An aspartate lay in the middle of the site on this Sphingomonadaceae globin, an acidic side chain on a helical face, with hydrophobic residues to one side and a charged rim to the other. The binder was a nanobody, numbered here sequentially and not by an antibody scheme.

Target sequence: MSEANARIELMEAILVRAADALGDLGAPVMKQFYAKYPQARASFEAHGLGDPGRLEASMIDSTLYCIMYWLERPMEIRLILADQVPHHCETLHVELDWFRGLVHAMIEVLEATIPPEDEEARALCRFIRTGLDESTDQAAATIRRRN

Starting nanobody: DVQLVESGGGLVQAGGSLRVSCAASGRLIRLSPIGWFRQAPGKEREFVAAIRWFQSSTYYADSVKGRFTISRDSAKNTVYLQMNSLKPEDTAVYYCAAIELRVTDDLDDEDEYNYWGQGTQVTVSS

Backbone model:
């Protein structure tokens, strides 16, 4: 089994353990996110096409995709972020800090379910968070240049 | 490579129940929302229900709400559609489908789905 496949399987195992422990990844991530960004709730209600729960679920899926795909296809995730971050900020009125906040909230929720001694799993979470932060910053720089 | 295999179709009397299953395989399949669609003879394919793997979010067409329940078993990589109070108009080929790994909240739009199973026949007799 390749080292790349082992890391992908580890990330999937982290997600499954967290989901089994929590029953639903979406609710705790959104709770932690809204505690930090309370204005985001009202904004998502205004721009959620009449169903903010569907928007929340889509944002959780998007965050999961970025986390999971970062290991296998980091260039593809960078391209997705370069397209989606400006779109969300300009069209859906999502602040840049809210996008980073969702990624951080997801990673923190996952980390809380990882045994303290499992350094490999914790290191993987840090690696992914760092990569996504850098890619989000690069996408944000594009917004500033356009404005 | 995502593969989807439906099973559990059959003949059932009106008012009865049936459960169909979708066995999913492929790397990263659990990041893909799974939907059920159906197509009756001479009709266009229509949305039935959809589910996300790591969230409690479920979605139903109005015509099946309260009668059908979608659920998942992550250990078996399988999605279920429990169909209760079946009517003759529920007769159709039932397909499971998956969205290629991308962001969307349009889970009831068949054009968002890139992977399709071969279908399983459900026949409801009066």
């Amino acid at each position: 089994m390749s080292e790349a496949n082992a890391r992908i399987e580890l990330m999937e195992a982290i997600l499954v353990r967290a989901a089994d422990a929590l029953g639903d990844l979406g609710a705790p991530v959104m709770k932690q996110f809204y505690a930090k960004y309370p204005q985001a709730r009202a904004s998502f209600e205004a721009h959620g096409l009449g169903d903010p729960g569907r928007l929340e679920a889509s944002m959780i899926d998007s965050t999961l995709y970025c986390i999971m795909y970062w290991l296998e296809r980091p260039m593809e995730i960078r391209l997705i972020l370069a397209d989606q971050v400006p779109h969300h900020c300009e069209t859906l009125h999502v602040e840049l800090d809210w996008f980073r906040g969702l990624v951080h909230a997801m990673i923190e929720v996952l980390e809380a379910t990882i045994p303290p001694e499992d350094e490999e799993a914790r290191a993987l979470c840090r690696f992914i968070r760092t990569g996504l932060d850098e890619s989000t910053d690069q996408a944000a720089a594009t917004i500033r240049r356009r404005n | 490579d995502v593969q989807l295999v439906e099973s559990g179709g059959g003949l059932v009397q009106a008012g009865g129940s049936l459960r169909v299953s979708c066995a999913a395989s492929g790397r990263l399949i659990r990041l893909s929302p799974i939907g059920w669609f159906r197509q009756a003879p001479g009709k266009e394919r229509e949305f039935v229900a959809a589910i996300r793997w790591f969230q409690s979010s479920t979605y139903y067409a109005d015509s099946v709400k309260g009668r059908f329940t979608i659920s998942r078993d992550s250990a078996k990589n399988t999605v279920y559609l429990q169909m209760n109070s079946l009517k003759p108009e529920d007769t159709a080929v039932y397909y499971c489908a998956a969205i290629e790994l991308r962001v969307t909240d349009d889970l009831d739009d068949e054009d968002e789905y890139n992977y399709w199973g071969q279908g399983t026949q459900v026949t409801v007799s009066s």

All structures and binding effects described here were predicted by a model, and none is an experimental finding.

That aspartate, target D61, met R52 and Q55 of the binder's CDR2. Binder F54 lay among target L15, V16, A19, L25 and L64. CDR1 reached target M68 and Y69, while CDR3 ran past target R54, S62 and Y65. Each mutant was built on and compared with the reference, the best design up to that point.

## Mutant 1

R52T/L101V/R102Y was predicted to render the binder far less potent than the starting design. In the reference, binder R52 formed a salt bridge with target D61, while in CDR3 L101 rested on target Y69 and R102 grazed target Y65. The mutant could not be placed with confidence, so its contacts offered no explanation and no single swap could be blamed.

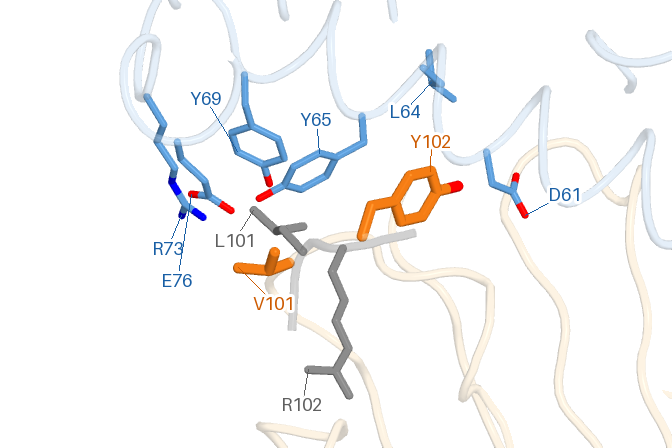
L101V/R102Y near target D61, L64, Y65 and Y69, with old side chains gray, new ones orange and target residues blue. Here and below, any dashes link polar atoms that lie close in one sampled model; only those that persist from model to model count as bonds in the text.

## Mutant 2

From what the model said, Q55T likely diminished binding. The CDR2 glutamine had lain against target A57 and I60, hydrogen bonding to the A57 backbone and to D61. Threonine kept only the I60 contact, probably because its short, branched side chain could not reach those polar partners.

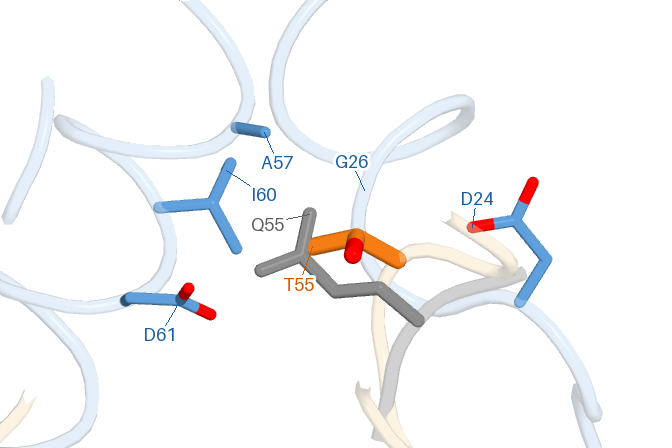
Q55T beside target A57, I60 and D61.

## Mutant 3

Under S57Y/D105Y, the predicted interaction was strongly favoured. In CDR2, serine had only brushed target A57, whereas tyrosine covered target D51, G53, R54 and A57 and hydrogen bonded to D51. In CDR3, position 105 traded a backbone hydrogen bond with target R54 for packing and a hydrogen bond at D61.

Tyrosine plausibly suited these spots by offering both a broad ring and a donor for a carboxylate, though the credit could not be divided. Both swaps entered the reference.

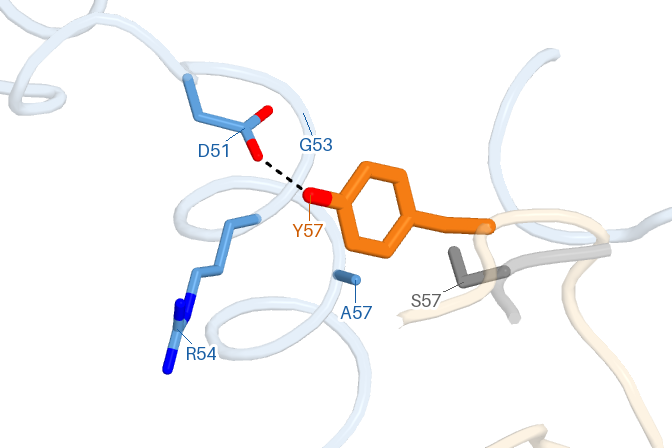
S57Y with target D51, G53, R54 and A57.

## Mutant 4

For Q55T on the new reference, computed binding was much lower. Threonine again held target I60 but lost the hydrogen bonds to the A57 backbone and D61. The added tyrosines apparently could not make up for the glutamine.

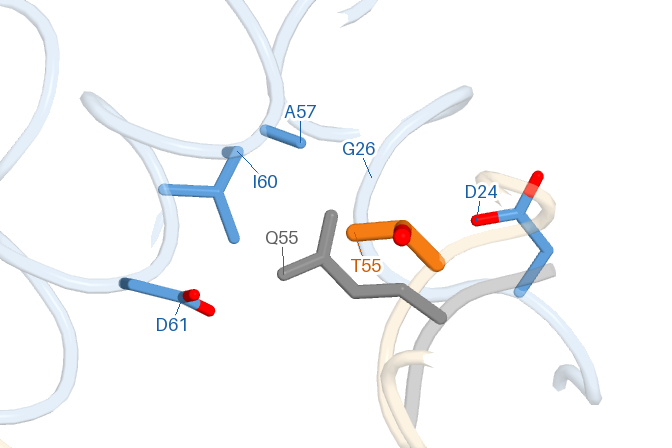
Q55T with target G26, A57, I60 and D61.

## Mutant 5

When R30Y/T104V was introduced, the modelled complex was weaker. CDR1 position 30 lay against target V16 with either side chain, and in CDR3 valine lost threonine's faint contact with target S62 and H88. Binder R27 also lost a hydrogen bond to target N5, and binder F54 left V16, but these changes did not point to one cause.

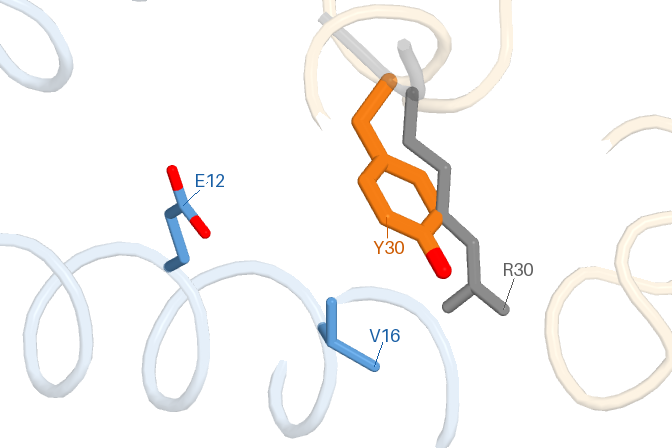
R30Y near target E12 and V16.

## Mutant 6

Q55K/D108Y was expected to leave the binder less potent. Lysine gave up the glutamine's contacts with target A57, I60 and D61 for a salt bridge to E56 and a backbone hydrogen bond to D24. In CDR3, tyrosine only skimmed target R54, with which the aspartate had formed a salt bridge. The pose shifted, and the new charge pair did not seem to repay what was lost.

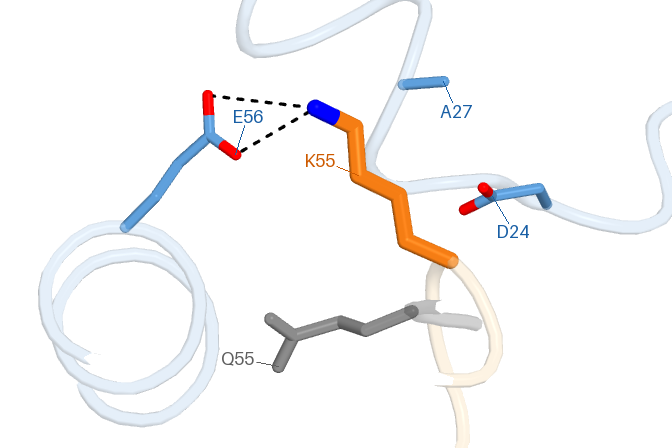
Q55K near target D24, A27 and E56, with the old binder laid onto the new pose.

## Mutant 7

According to the model, I29V/Q55T/V103P likely diminished binding sharply. CDR1 position 29 had no lasting contact before or after. Threonine touched target G26 and I60 without the glutamine's hydrogen bonds. Proline, which has no backbone NH, stayed on target Y65 and I80 but lost the valine's backbone hydrogen bond to S62. Q55T alone had been costly on this reference, so the other swaps could not be judged.

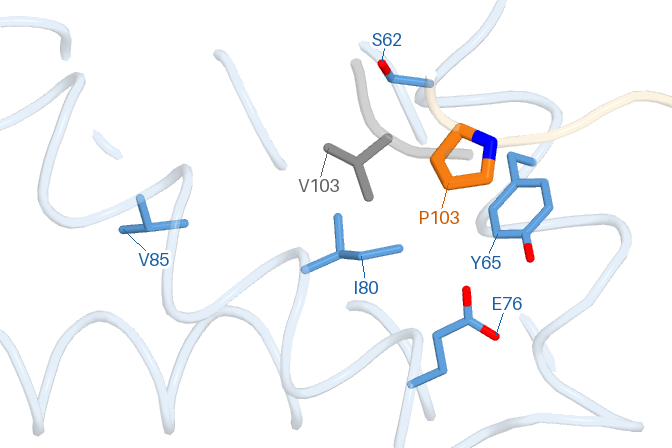
V103P among target S62, Y65 and I80.

## Mutant 8

Under P33A, the modelled interaction was favoured. Neither residue at this CDR1 position made steady contact with the target. Nearby, however, binder I29 settled onto target E12 and L15, and binder R27 exchanged its hydrogen bond to target N5 for a salt bridge with E12. Removing proline's backbone constraint may have let the loop seat better. The swap was carried forward.

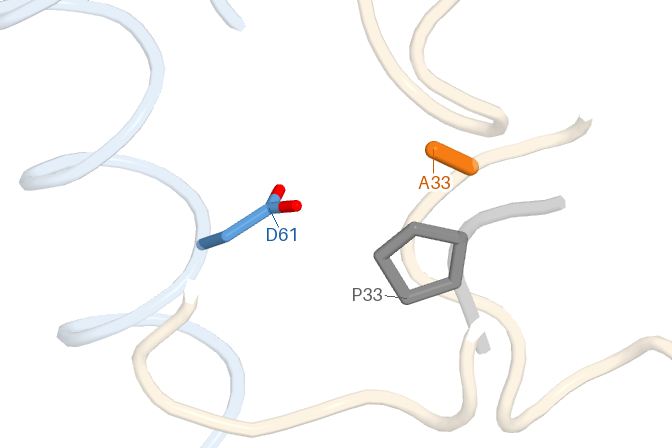
P33A and target D61.

## Mutant 9

For Q55T on the reference that now carried P33A, predicted binding was lower. Threonine packed against target G26, A57 and I60 but made none of the glutamine's hydrogen bonds, and binder S32 lost its bond to target D61. Packing alone seemed a poor substitute for the amide.

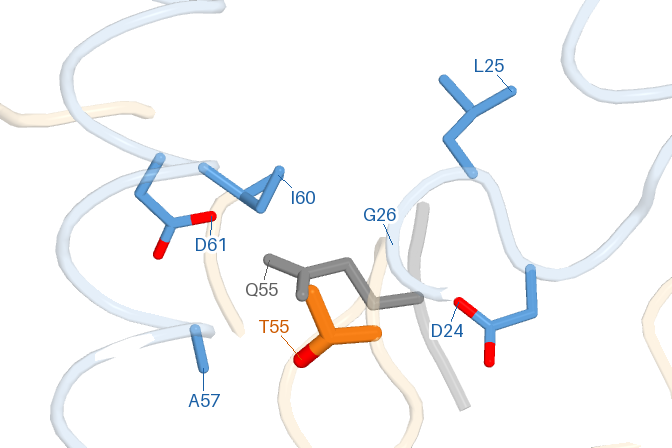
Q55T among target G26, A57, I60 and D61.

## Mutant 10

With R52Y/Y57V introduced, the computed complex was weaker. Tyrosine at 52 still lay against target A57 and D61 but could not form the salt bridge. Valine at 57 kept only target A57, losing G53, R54 and the hydrogen bond to D51. Either loss could have mattered.

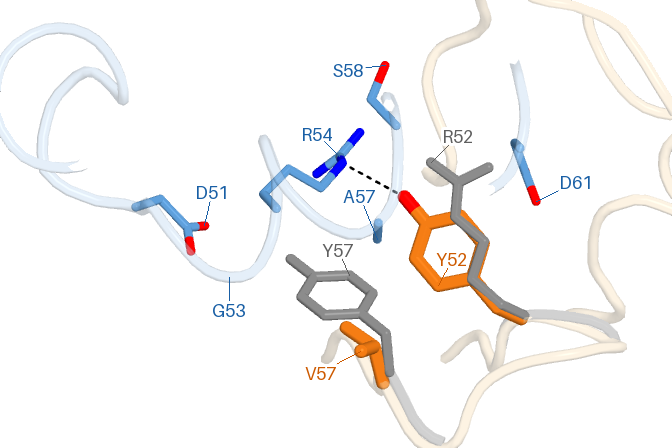
R52Y/Y57V with target D51, G53, R54, A57 and D61.

## Mutant 11

Y57E was predicted to leave the binder about equally potent. Glutamate lost target G53 and the D51 hydrogen bond but still packed on R54 and A57. That bond therefore looked dispensable. An acid beside target R54 may have offered some compensation, although no salt bridge appeared.

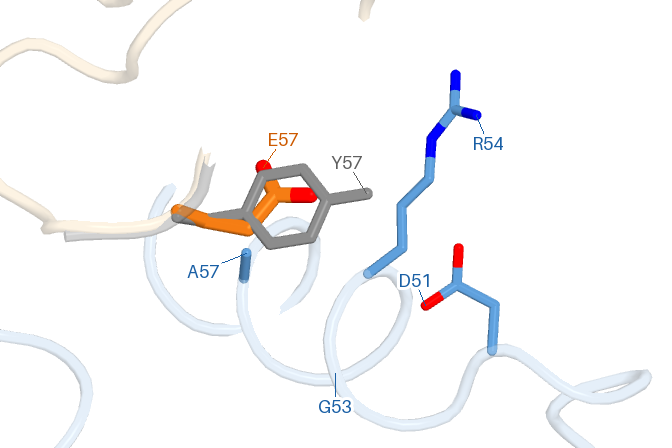
Y57E near target D51, G53, R54 and A57.

## Mutant 12

From the model's account, Y57R/Y105F likely diminished binding. Arginine left target D51 and R54, gaining a salt bridge to E56 and a hydrogen bond to the G53 backbone. Binder Y105, which in this reference packed on target R54 and bonded to it through the backbone, became a phenylalanine that merely grazed D61. Both positions thus let go of R54, a possible cause that neither swap isolated.

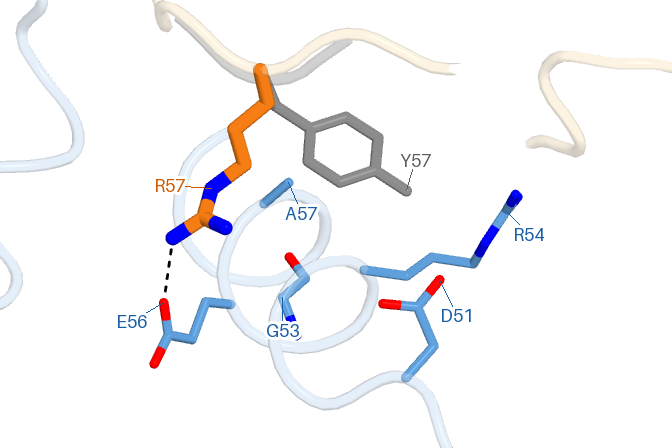
Y57R near target G53, R54, E56 and A57.

## Mutant 13

Under R27H, the predicted interaction was essentially unaffected. The CDR1 arginine's salt bridge with target E12 faded to a slight touch, suggesting that this peripheral charge pair contributed little.

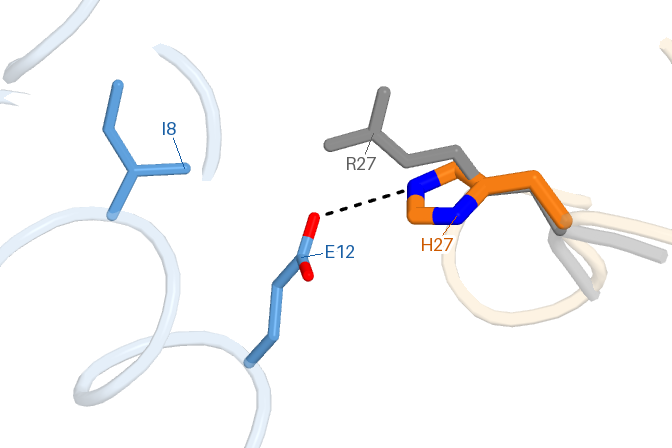
R27H beside target I8 and E12.

## Mutant 14

For F54E, modelled binding was lower. Glutamate preserved the CDR2 backbone hydrogen bond with target L25 but lost the ring's packing on L15, A19, L25 and L64. A carboxylate is costly to strip of water, which probably made it a poor match for this hydrophobic patch.

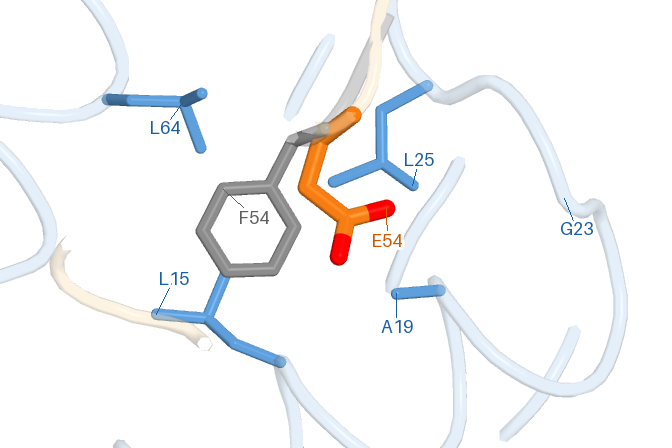
F54E at target L15, A19, L25 and L64.

## Mutant 15

When Q55A/D106M was introduced, the predicted complex was weaker. Alanine stayed against target A57 and I60 without the glutamine's hydrogen bonds. In CDR3, methionine lost the aspartate's salt bridge to target R54 and found no steady partner. Both swaps removed polar contacts, so the cost could have come from either.

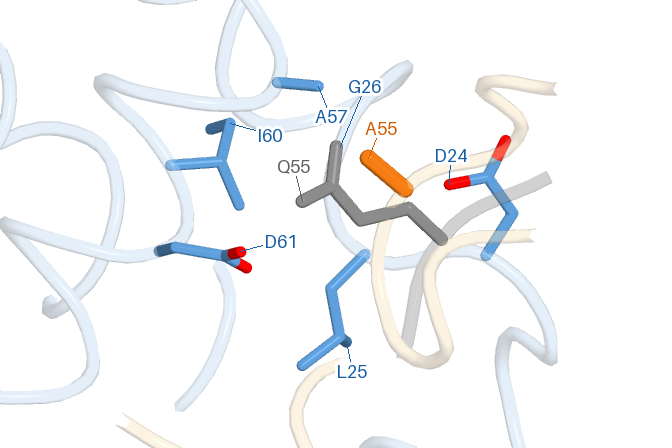
Q55A with target A57, I60 and D61.

## Mutant 16

R52Q/Q55R was expected to render the binder less potent. Glutamine at 52 replaced the salt bridge to target D61 with a hydrogen bond. Arginine at 55 left target I60 and D61 and paired with E56, much as lysine had. Again a positive charge here accompanied a predicted loss, though never as a lone swap.

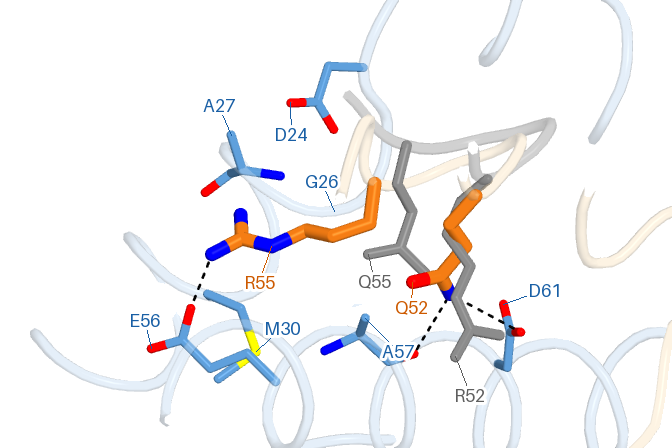
R52Q/Q55R near target E56, A57 and D61.

## Mutant 17

From what the model said, R52Y alone likely had little effect on binding. Tyrosine kept the packing on target A57 and D61, while the salt bridge disappeared, as did binder Q55's hydrogen bond to D61. Neither appeared essential. By inference, the loss in mutant 10 came from Y57V or from the combination.

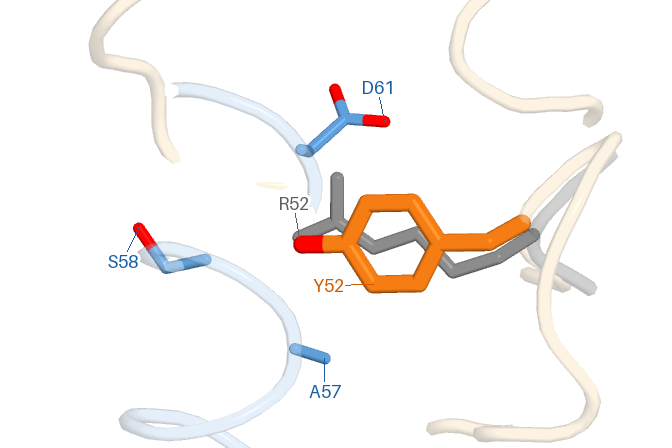
R52Y against target A57, S58 and D61.

## Mutant 18

Under R52A/F54H/D108Y, the computed interaction was favoured. Alanine gave up the salt bridge to target D61 and scarcely reached A57. Histidine kept only L64 from the hydrophobic patch, and its backbone hydrogen bond moved from target L25 to G26. Y108 made no lasting contact, where the aspartate had by now only brushed target R54.

Meanwhile, binder I29 and R30 gained target M68, and binder Q55 switched its hydrogen bonding from target A57 and D61 to E56. The swapped residues' own contacts did not explain the gain, which may have come from the loops reseating. All three swaps were kept.

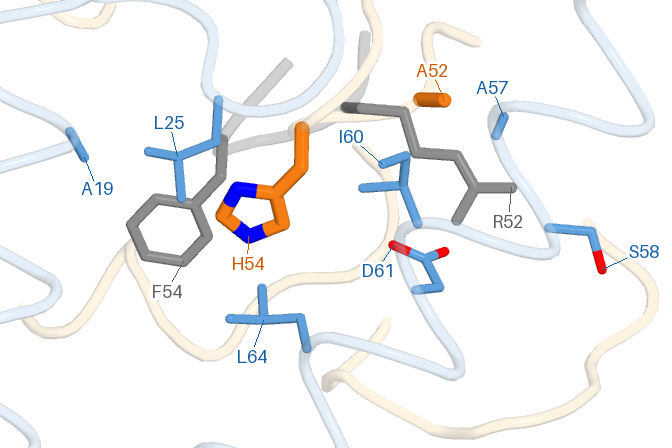
R52A/F54H near target L25, A57, D61 and L64.

## The resulting design

Mutant 18 was the best overall, carrying P33A/R52A/F54H/S57Y/D105Y/D108Y. It was predicted to bind far better than the start, with a confidently modelled interface.

Final nanobody: DVQLVESGGGLVQAGGSLRVSCAASGRLIRLSAIGWFRQAPGKEREFVAAIAWHQSYTYYADSVKGRFTISRDSAKNTVYLQMNSLKPEDTAVYYCAAIELRVTYDLYDEDEYNYWGQGTQVTVSS

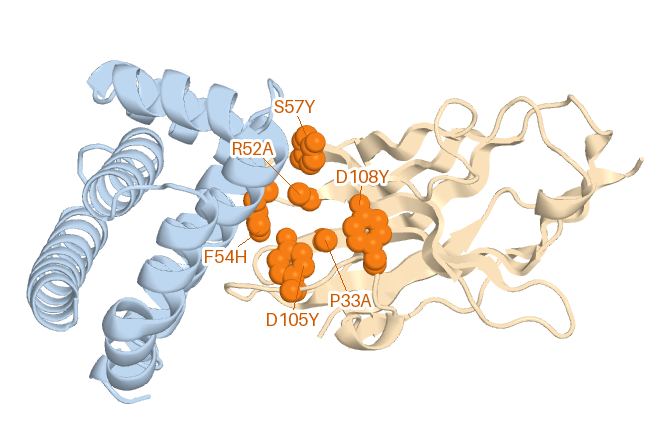
The whole final complex, with the target pale blue, the binder pale orange and side chains that differ from the start as orange spheres.

## What the predictions favoured

Around target D61, neutral donors sufficed: binder S32 and Y105 supplied the final hydrogen bonds, and position 52 needed no positive charge. Binder 55 favoured glutamine, probably for its reach and an uncharged amide able to change partners. Threonine there lowered predicted binding on every reference tried, and mutants carrying alanine, lysine or arginine also fell short.

At the rim around target D51, G53 and R54, the predictions favoured a tyrosine at binder 57, with Y59 alongside on R54. Glutamate was tolerated at 57, while valine and arginine appeared only in mutants predicted to be weaker.

The hydrophobic face was covered by binder I29 on target L15, V16 and M68, L101 on L64, Y65 and M68, and V103 on Y65 and I80. Binder R30 paired with target E12 and E72, and alanine was preferred to proline at 33. Position 54 accommodated a ring, either phenylalanine or, alongside other swaps, histidine, and the predictions argued against an acid there. They also gave no reason to chase salt bridges to target E56, which never came with an improvement.